Target, a dynein light chain from a flowering plant (Mesangiospermae): MLEGKAVVGETDMLEAMQRHALRLAGEALDLFDVTQSTDVAHFIKKEFDRSYGGGWQCIVGTDFGSFVTHQCGCFIYFGIGSLAILLFRGNTKS

Starting binder, a 120-residue nanobody (VHH): DVQLVESGGGLVQPGGSLRLSCAASGDIFSVALYGWYRQAPGKQRELVATIFSDGGTDYADSVKGRFTISRDNAKNTVYLQMNSLRPEDTAVYYCNAVTIDDDGRPYEYWGQGTLVTVSS

In silico complex, binder last:
């Protein structure tokens, strides 16, 4: 339902992973109101942790700037409805 | 490295059924998702179905209610049950997988395809 209103901004993810992120955002908005941005972020992050391994971070809002360090293939910034969503996995220090 | 091999394609009459299989082999740490795509003659390849590691599924509108994707993680195999087949389902069907290595890096692999022909 909301998948058709999503716009991918900047990403280095595989297309299948991009579609997964967009699908999860749409599902989150079926469960939560747009004002419940933390619940949306938590929903998306948890499912990405389950699917792709831990360490994913998700930020949801309407007006924010960001700059992050991320693993190759593990970054997407996209919009859905009135929300902007940043989803990435940071580098692990070792 | 990982290889995907599809099987189960063939000729079937309209209204018939086929079950496609795709076995993944090689150095597999984990498979995050499988997908089935198809490409009809003269058309672009299109997504048909996806199955995620948690068992969640997604389908193209054109196949909802007729096709079912499933996976057997013990065999590293994904299936596509295709029912109520129509001539417009005629295509080469490709298996796709996104794997995650032990460092968490994603990789994408494609099979070589299996032909499905739906014709009287």

The site comprised two helical stretches of the target, one bearing Glu15, Ala16, Met17, Arg19, His20 and Arg23 and the other Glu47, Arg50, Ser51 and Tyr52, together with loop residues Leu14, Gln71 to Cys74 and Arg89. Numbering ran sequentially along each chain and followed no antibody scheme. Every structure and every judgment of binding came from computation, and none was measured. Each variant was built on the running best, initially the starting binder, and compared with it.

Once V31I and A32V were made, the binder was predicted to grip the target more tightly. In CDR1, Val32 rested against target Tyr52 as alanine had, plausibly covering more of the ring, while residue 31 made no lasting contact in either form. Binder Leu33 also reached Tyr52, and framework Leu47 reached target Glu15 and Ala16, although hydrogen bonds to target Arg19 and Arg23 were lost. Both changes were carried forward, their separate contributions unknown.

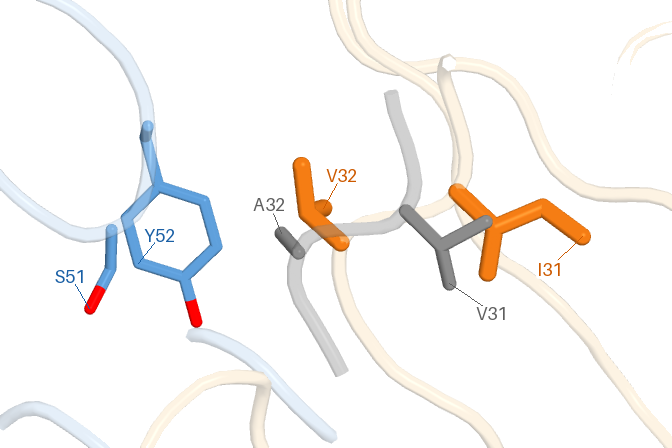
A32V and V31I beside target Ser51 and Tyr52, with old side chains gray, new ones orange and target residues blue. Here and below, any dashes link polar atoms that lie close in one sampled model; only those that persist from model to model count as bonds in the text.

For the variant carrying D58Y and I100A, predicted association was strongly disfavored relative to the running best. Asp58 in CDR2 had formed a salt bridge with target Arg19, and Ile100 in CDR3 had lain against target Tyr52. The variant could not be placed reliably on the target; losing the charge, the nonpolar bulk or both may have been responsible.

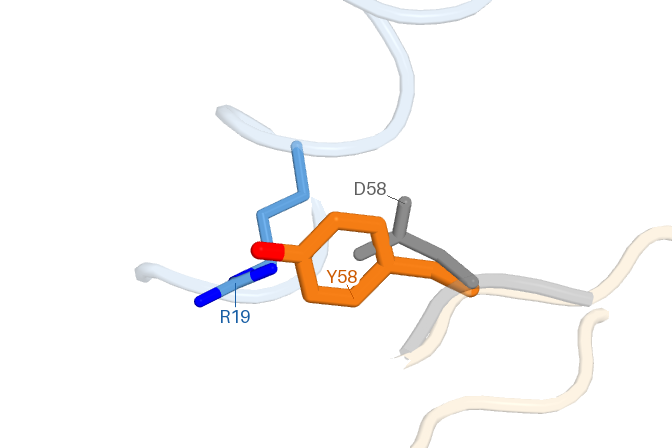
D58Y and target Arg19, with the variant laid onto the earlier design's pose.

L33M with G104N greatly weakened predicted binding. Met33 in CDR1 kept the leucine's contacts with target Ala16 and Tyr52 and added Met17. Asn104 in CDR3 retained the backbone hydrogen bond to target Arg89 and also leaned on that residue. These contacts did not explain the decline.

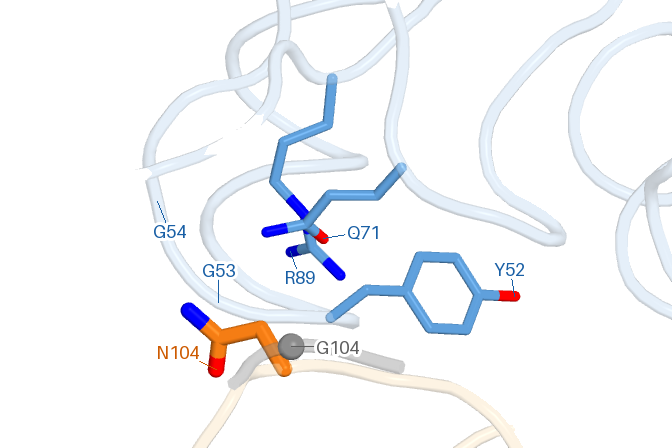
G104N among target Tyr52, Gly53, Gly54, Gln71 and Arg89.

The variant with F52S and R105T was computed to be a poorer binder. The ring of Phe52 in CDR2 had covered target His20 and Arg23, whereas the small, polar serine held no stable contact. In CDR3, Arg105 had rested on target Cys72, which threonine only grazed. Both changes removed contact surface, a likely cause of the loss.

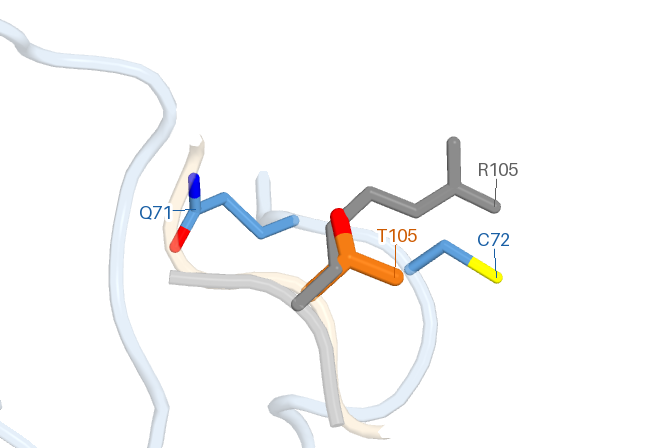
R105T beside target Gln71 and Cys72.

With D54L and G104D set against the running best, the predicted advantage went to the running best. Leu54 in CDR2 still lay against target Arg50 and avoided the aspartate's like-charge approach to target Glu47, but gave up the Arg50 salt bridge. In CDR3, the backbone hydrogen bonds from residue 104 to target Arg89 and from Asp103 to target Gln71 disappeared. Polar losses in either loop could have mattered.

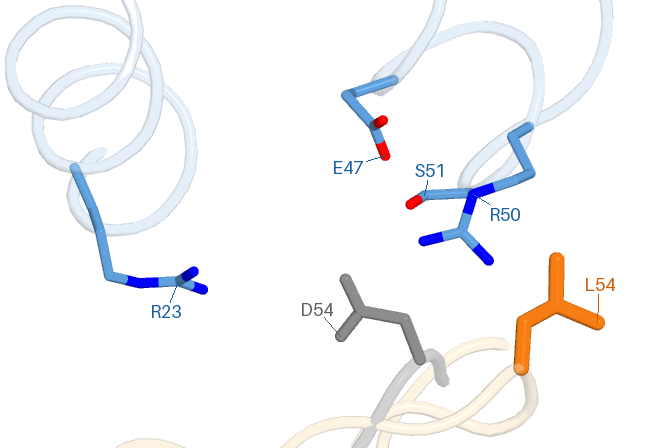
D54L among target Arg23, Glu47, Arg50 and Ser51.

Taken together, I31V and V32P appeared to disfavor modelled binding. Binder residue 31 remained without a stable contact, and Pro32 touched target Ser51 as well as Tyr52. Framework Tyr37 regained its hydrogen bond to target Arg19, but binder Leu33 and Leu47 lost the contacts acquired in the first variant. This reversal suggested that their packing was worth more than that bond.

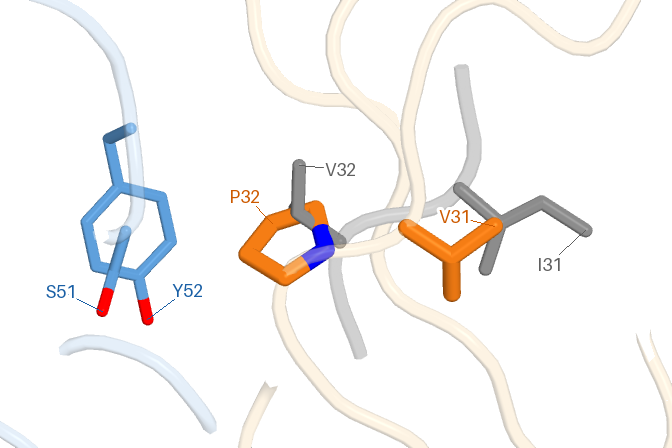
V32P and I31V beside target Ser51 and Tyr52.

With V32F and G56Q in place, the binder was expected to hold the target far more loosely. Binder Val32 had sat against target Tyr52, while Gly56 in CDR2 had only brushed target Arg23. No trustworthy arrangement of the complex emerged, so crowding of Tyr52 by the phenyl ring remained a conjecture.

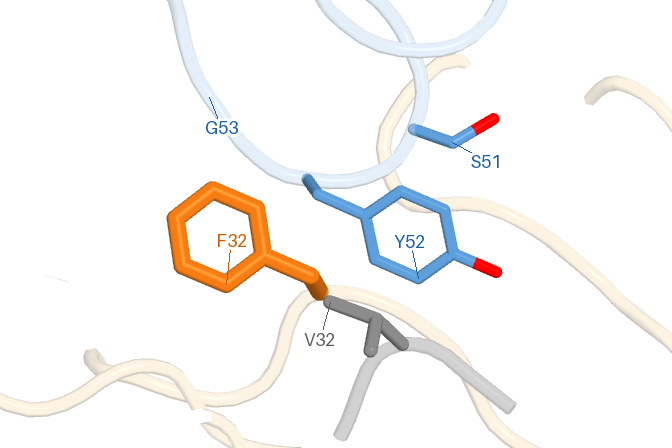
V32F beside target Ser51, Tyr52 and Gly53.

For the binder carrying D54Y and P106M, computed association was much less favorable. Tyr54 formed hydrogen bonds to target His20 and Arg23 but could not keep the salt bridge to Arg50. Pro106 in CDR3 had nestled against target Met17, Gly73 and Cys74; methionine kept Met17 and exchanged the other two for Tyr52. The new contacts apparently did not offset the loss of the charge, the proline's compact fit or both.

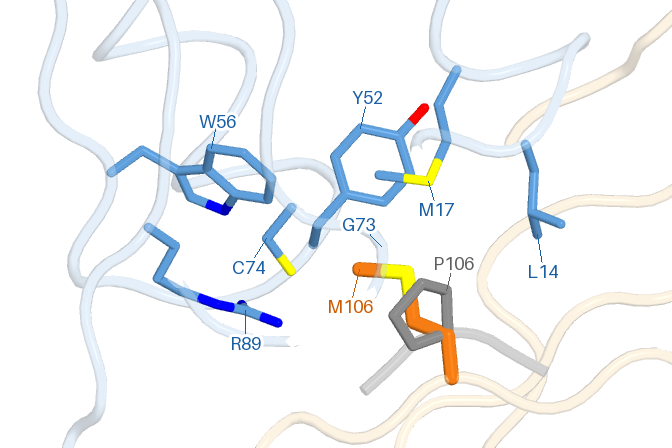
P106M among target Leu14, Met17, Tyr52, Trp56, Gly73, Cys74 and Arg89.

S53E with D58E weakened predicted binding. In CDR2, residue 53 lost a marginal contact with target Ser51. Glu58 preserved the negative charge but, being one methylene longer, paired with target Arg23 in place of Arg19. The placement of this carboxylate may therefore have mattered, although an effect of Glu53 could not be excluded.

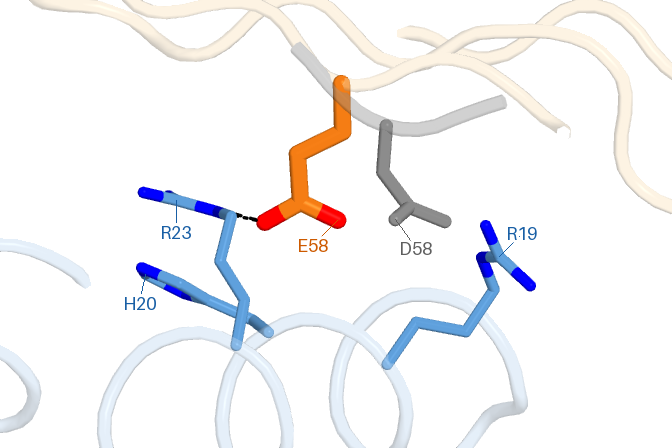
D58E beside target Arg19, His20 and Arg23.

The variant with G104Y and R105N was modelled as a roughly equivalent binder. Tyr104 lay against target Gly53 and Arg89, and its backbone hydrogen bond went to Gln71, where the glycine's had gone to Arg89. Asn105 traded the arginine's contact with target Cys72 for a hydrogen bond to Gln71. Gains and losses seemed to balance, and neither change was kept.

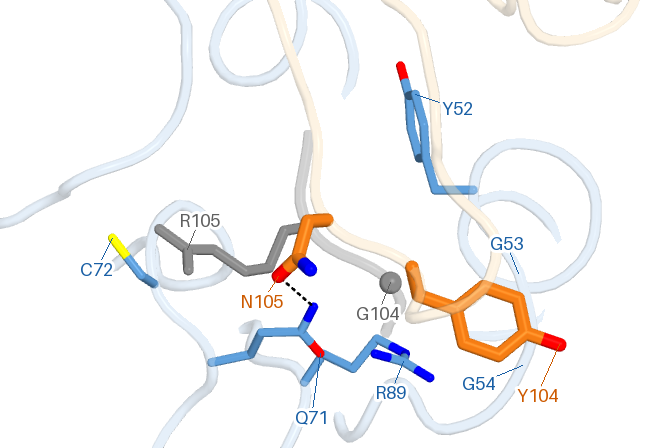
G104Y and R105N among target Tyr52, Gly53, Gly54, Gln71, Cys72 and Arg89.

Between the variant with D58F and R105E and the running best, the prediction heavily favored the latter. Binder Asp58 had paired with target Arg19, and binder Arg105 had contacted target Cys72, but the variant found no dependable binding position. As with D58Y, a ring had replaced the carboxylate, which again pointed to that salt bridge without isolating it.

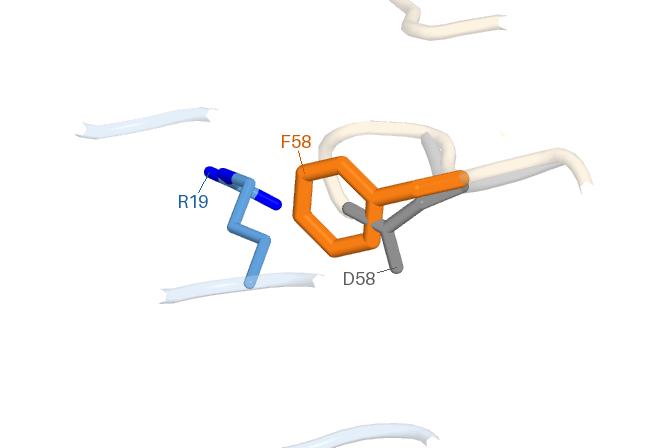
D58F and target Arg19, with the variant superposed on the earlier design's pose.

As a pair, V32F and E108K appeared to disfavor computed binding severely. Binder Val32 had contacted target Tyr52, and Glu108 in CDR3 had lain along target Leu14. The geometry was too uncertain for new contacts to be assigned. Both variants containing Phe32 had now behaved this way, hinting at limited room there, though the charge reversal at 108 may have contributed.

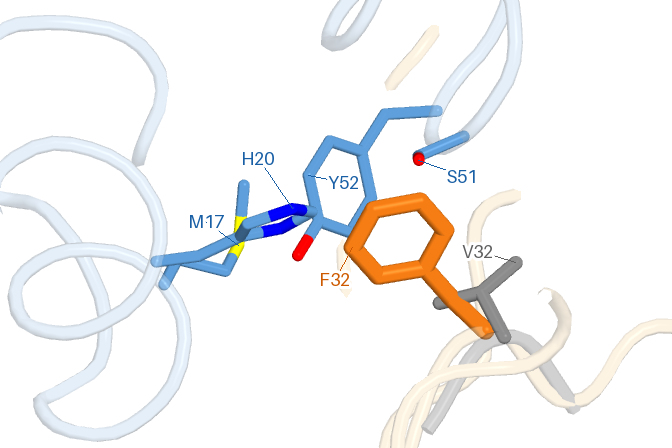
V32F near target Met17, His20, Ser51 and Tyr52, with the variant laid onto the earlier design's pose.

After L33T and D54E were introduced, the binder's predicted grip loosened. The shorter, more polar Thr33 scarcely reached target Ala16 and Tyr52, both of which leucine had packed against, and framework Leu47 also lost Ala16. Glu54 kept the salt bridge to target Arg50 and added a hydrogen bond to His20, but pressed against the like-charged Glu47. Reduced nonpolar packing and charge repulsion were both plausible causes.

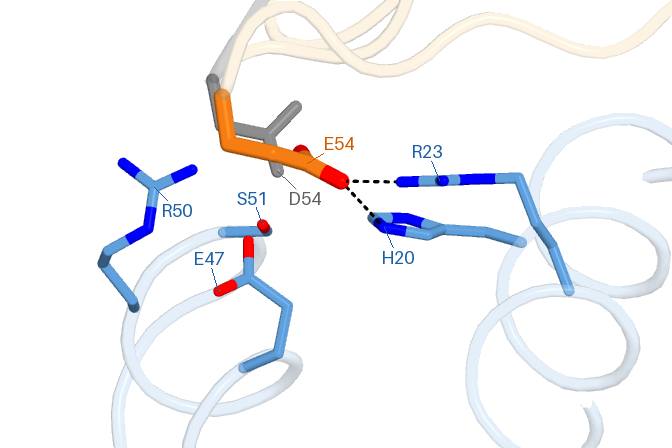
D54E among target His20, Arg23, Glu47, Arg50 and Ser51.

For the variant carrying F29S and S53R, predicted association was favored over the running best. Residue 29 in CDR1 had no persistent target contact before or after, and Arg53 gave up the serine's faint touch on target Ser51 without finding a partner. Direct contacts did not account for the gain. Both changes were carried forward.

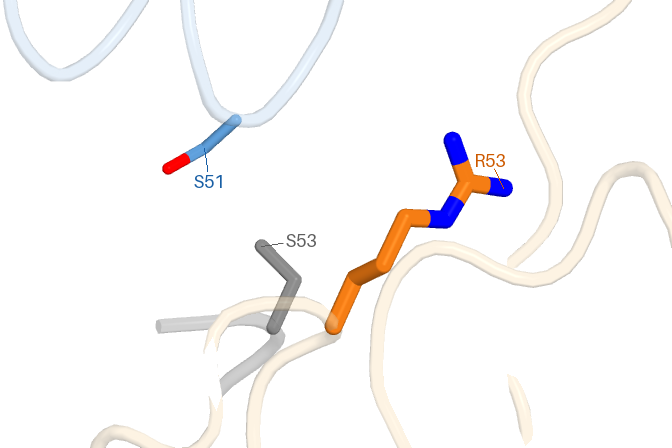
S53R beside target Ser51.

T57D with R105Y sharply reduced modelled binding. Residue 57 in CDR2 only skimmed target Arg23 in either form, so the new charge gained no salt bridge. Binder Arg105 had by now spanned target Gln71 and Cys72, while tyrosine retained only Cys72. This modest difference did not readily explain so large a drop.

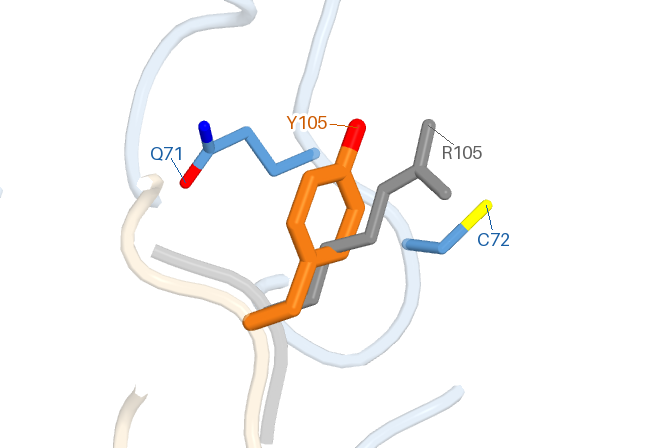
R105Y beside target Gln71 and Cys72.

The variant with D54Q and G56D was predicted to be an improved binder. Gln54 stayed against target Arg50 and gained a hydrogen bond to Ser51. Asp56, replacing a glycine with no stable contact, took over the Arg50 salt bridge, albeit close to the negative target Glu47. Moving the charge along CDR2 seemed to preserve the ion pair while freeing position 54 for another polar interaction. This variant became the running best.

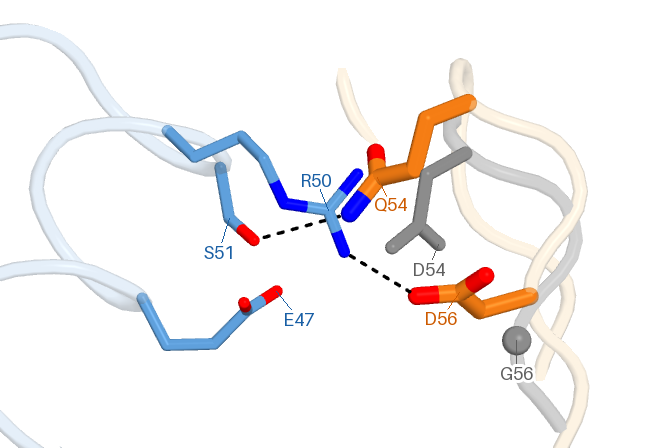
D54Q and G56D beside target Glu47, Arg50 and Ser51.

When Y59D with P106A was compared with the running best, the running best held a large computed advantage. Residue 59 in CDR2 kept its hydrogen bond to target Arg19, which ran through the backbone. Ala106 hardly touched the target where proline had fitted against Met17 and Gly73, and neighboring Arg105 lost target Gln71 and Cys72. The proline ring may have both supplied packing and held CDR3 in shape.

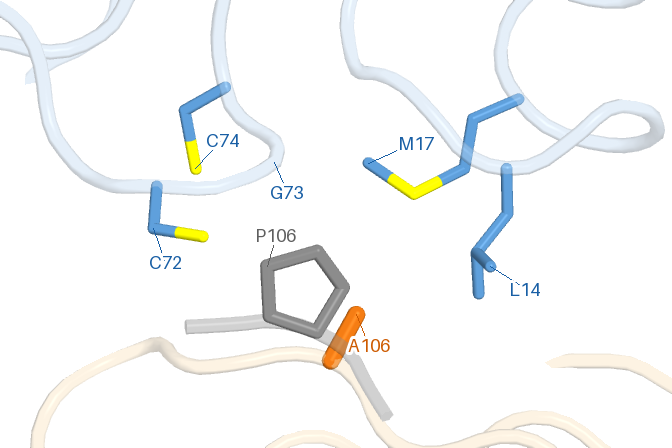
P106A among target Leu14, Met17, Cys72, Gly73 and Cys74.

In combination, D103G and G104L appeared to work against predicted binding. The backbone hydrogen bonds from binder Asp103 to target Gln71 and from binder Gly104 to target Arg89 were both lost. Leu104 made only glancing contact with Gln71, and binder Arg105 no longer rested on it. The new residues probably altered the loop conformation that had aligned those bonds.

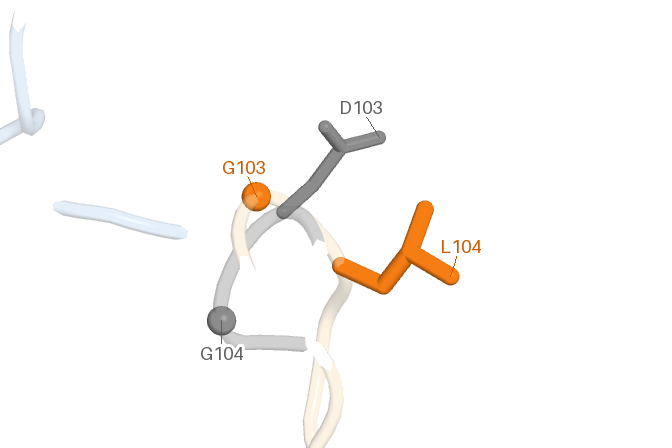
G104L and D103G, with the old binder laid onto the new pose and no target residue near enough to be drawn.

The best design overall carried F29S, V31I, A32V, S53R, D54Q and G56D. It was predicted to bind far better than the starting binder, and its interface was modelled with confidence.

Final binder: DVQLVESGGGLVQPGGSLRLSCAASGDISSIVLYGWYRQAPGKQRELVATIFRQGDTDYADSVKGRFTISRDNAKNTVYLQMNSLRPEDTAVYYCNAVTIDDDGRPYEYWGQGTLVTVSS

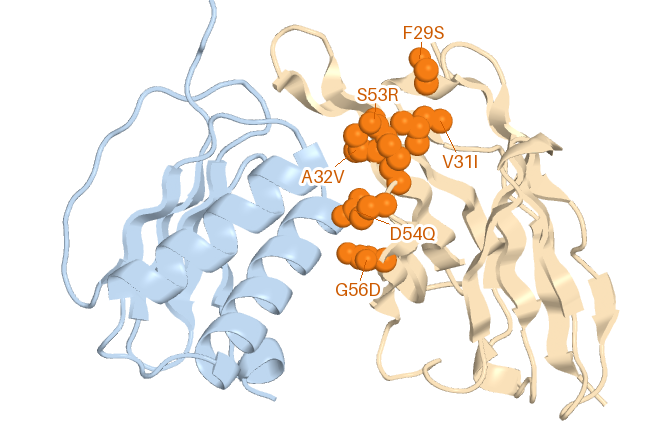
The whole final complex, with the target pale blue, the binder pale orange and side chains that differ from the start as orange spheres.

The predictions favored closely fitted nonpolar contacts combined with well-placed acidic groups, although the pairing of changes left each position's role an inference. On the nonpolar side, binder Val32, Leu33 and Ile100 gathered around target Tyr52, Leu33 and Leu47 met target Ala16, Phe52 covered target His20, and Val98 and Glu108 lay on target Leu14. The preferred side chains were a small branched one at 32, leucine at 33, an aromatic ring at 52 and proline at 106, against target Met17 and Gly73.

On the polar side, the predictions favored a short acid at binder position 58, which finally bridged target Arg19 and Arg23, and an acid for target Arg50, best supplied by Asp56 alongside Gln54. They also favored a CDR3 able to hydrogen bond through its backbone to target Gln71 and Arg89, with the Tyr104 and Asn105 pair a comparable alternative. Binder Ser29 and Arg53 were favored together for no evident reason. The changes to avoid, on these predictions, were an aromatic ring at 32 or 58, replacement of Pro106, smaller side chains at 33, 52 or 100, and removal of the acid facing target Arg50 without providing another.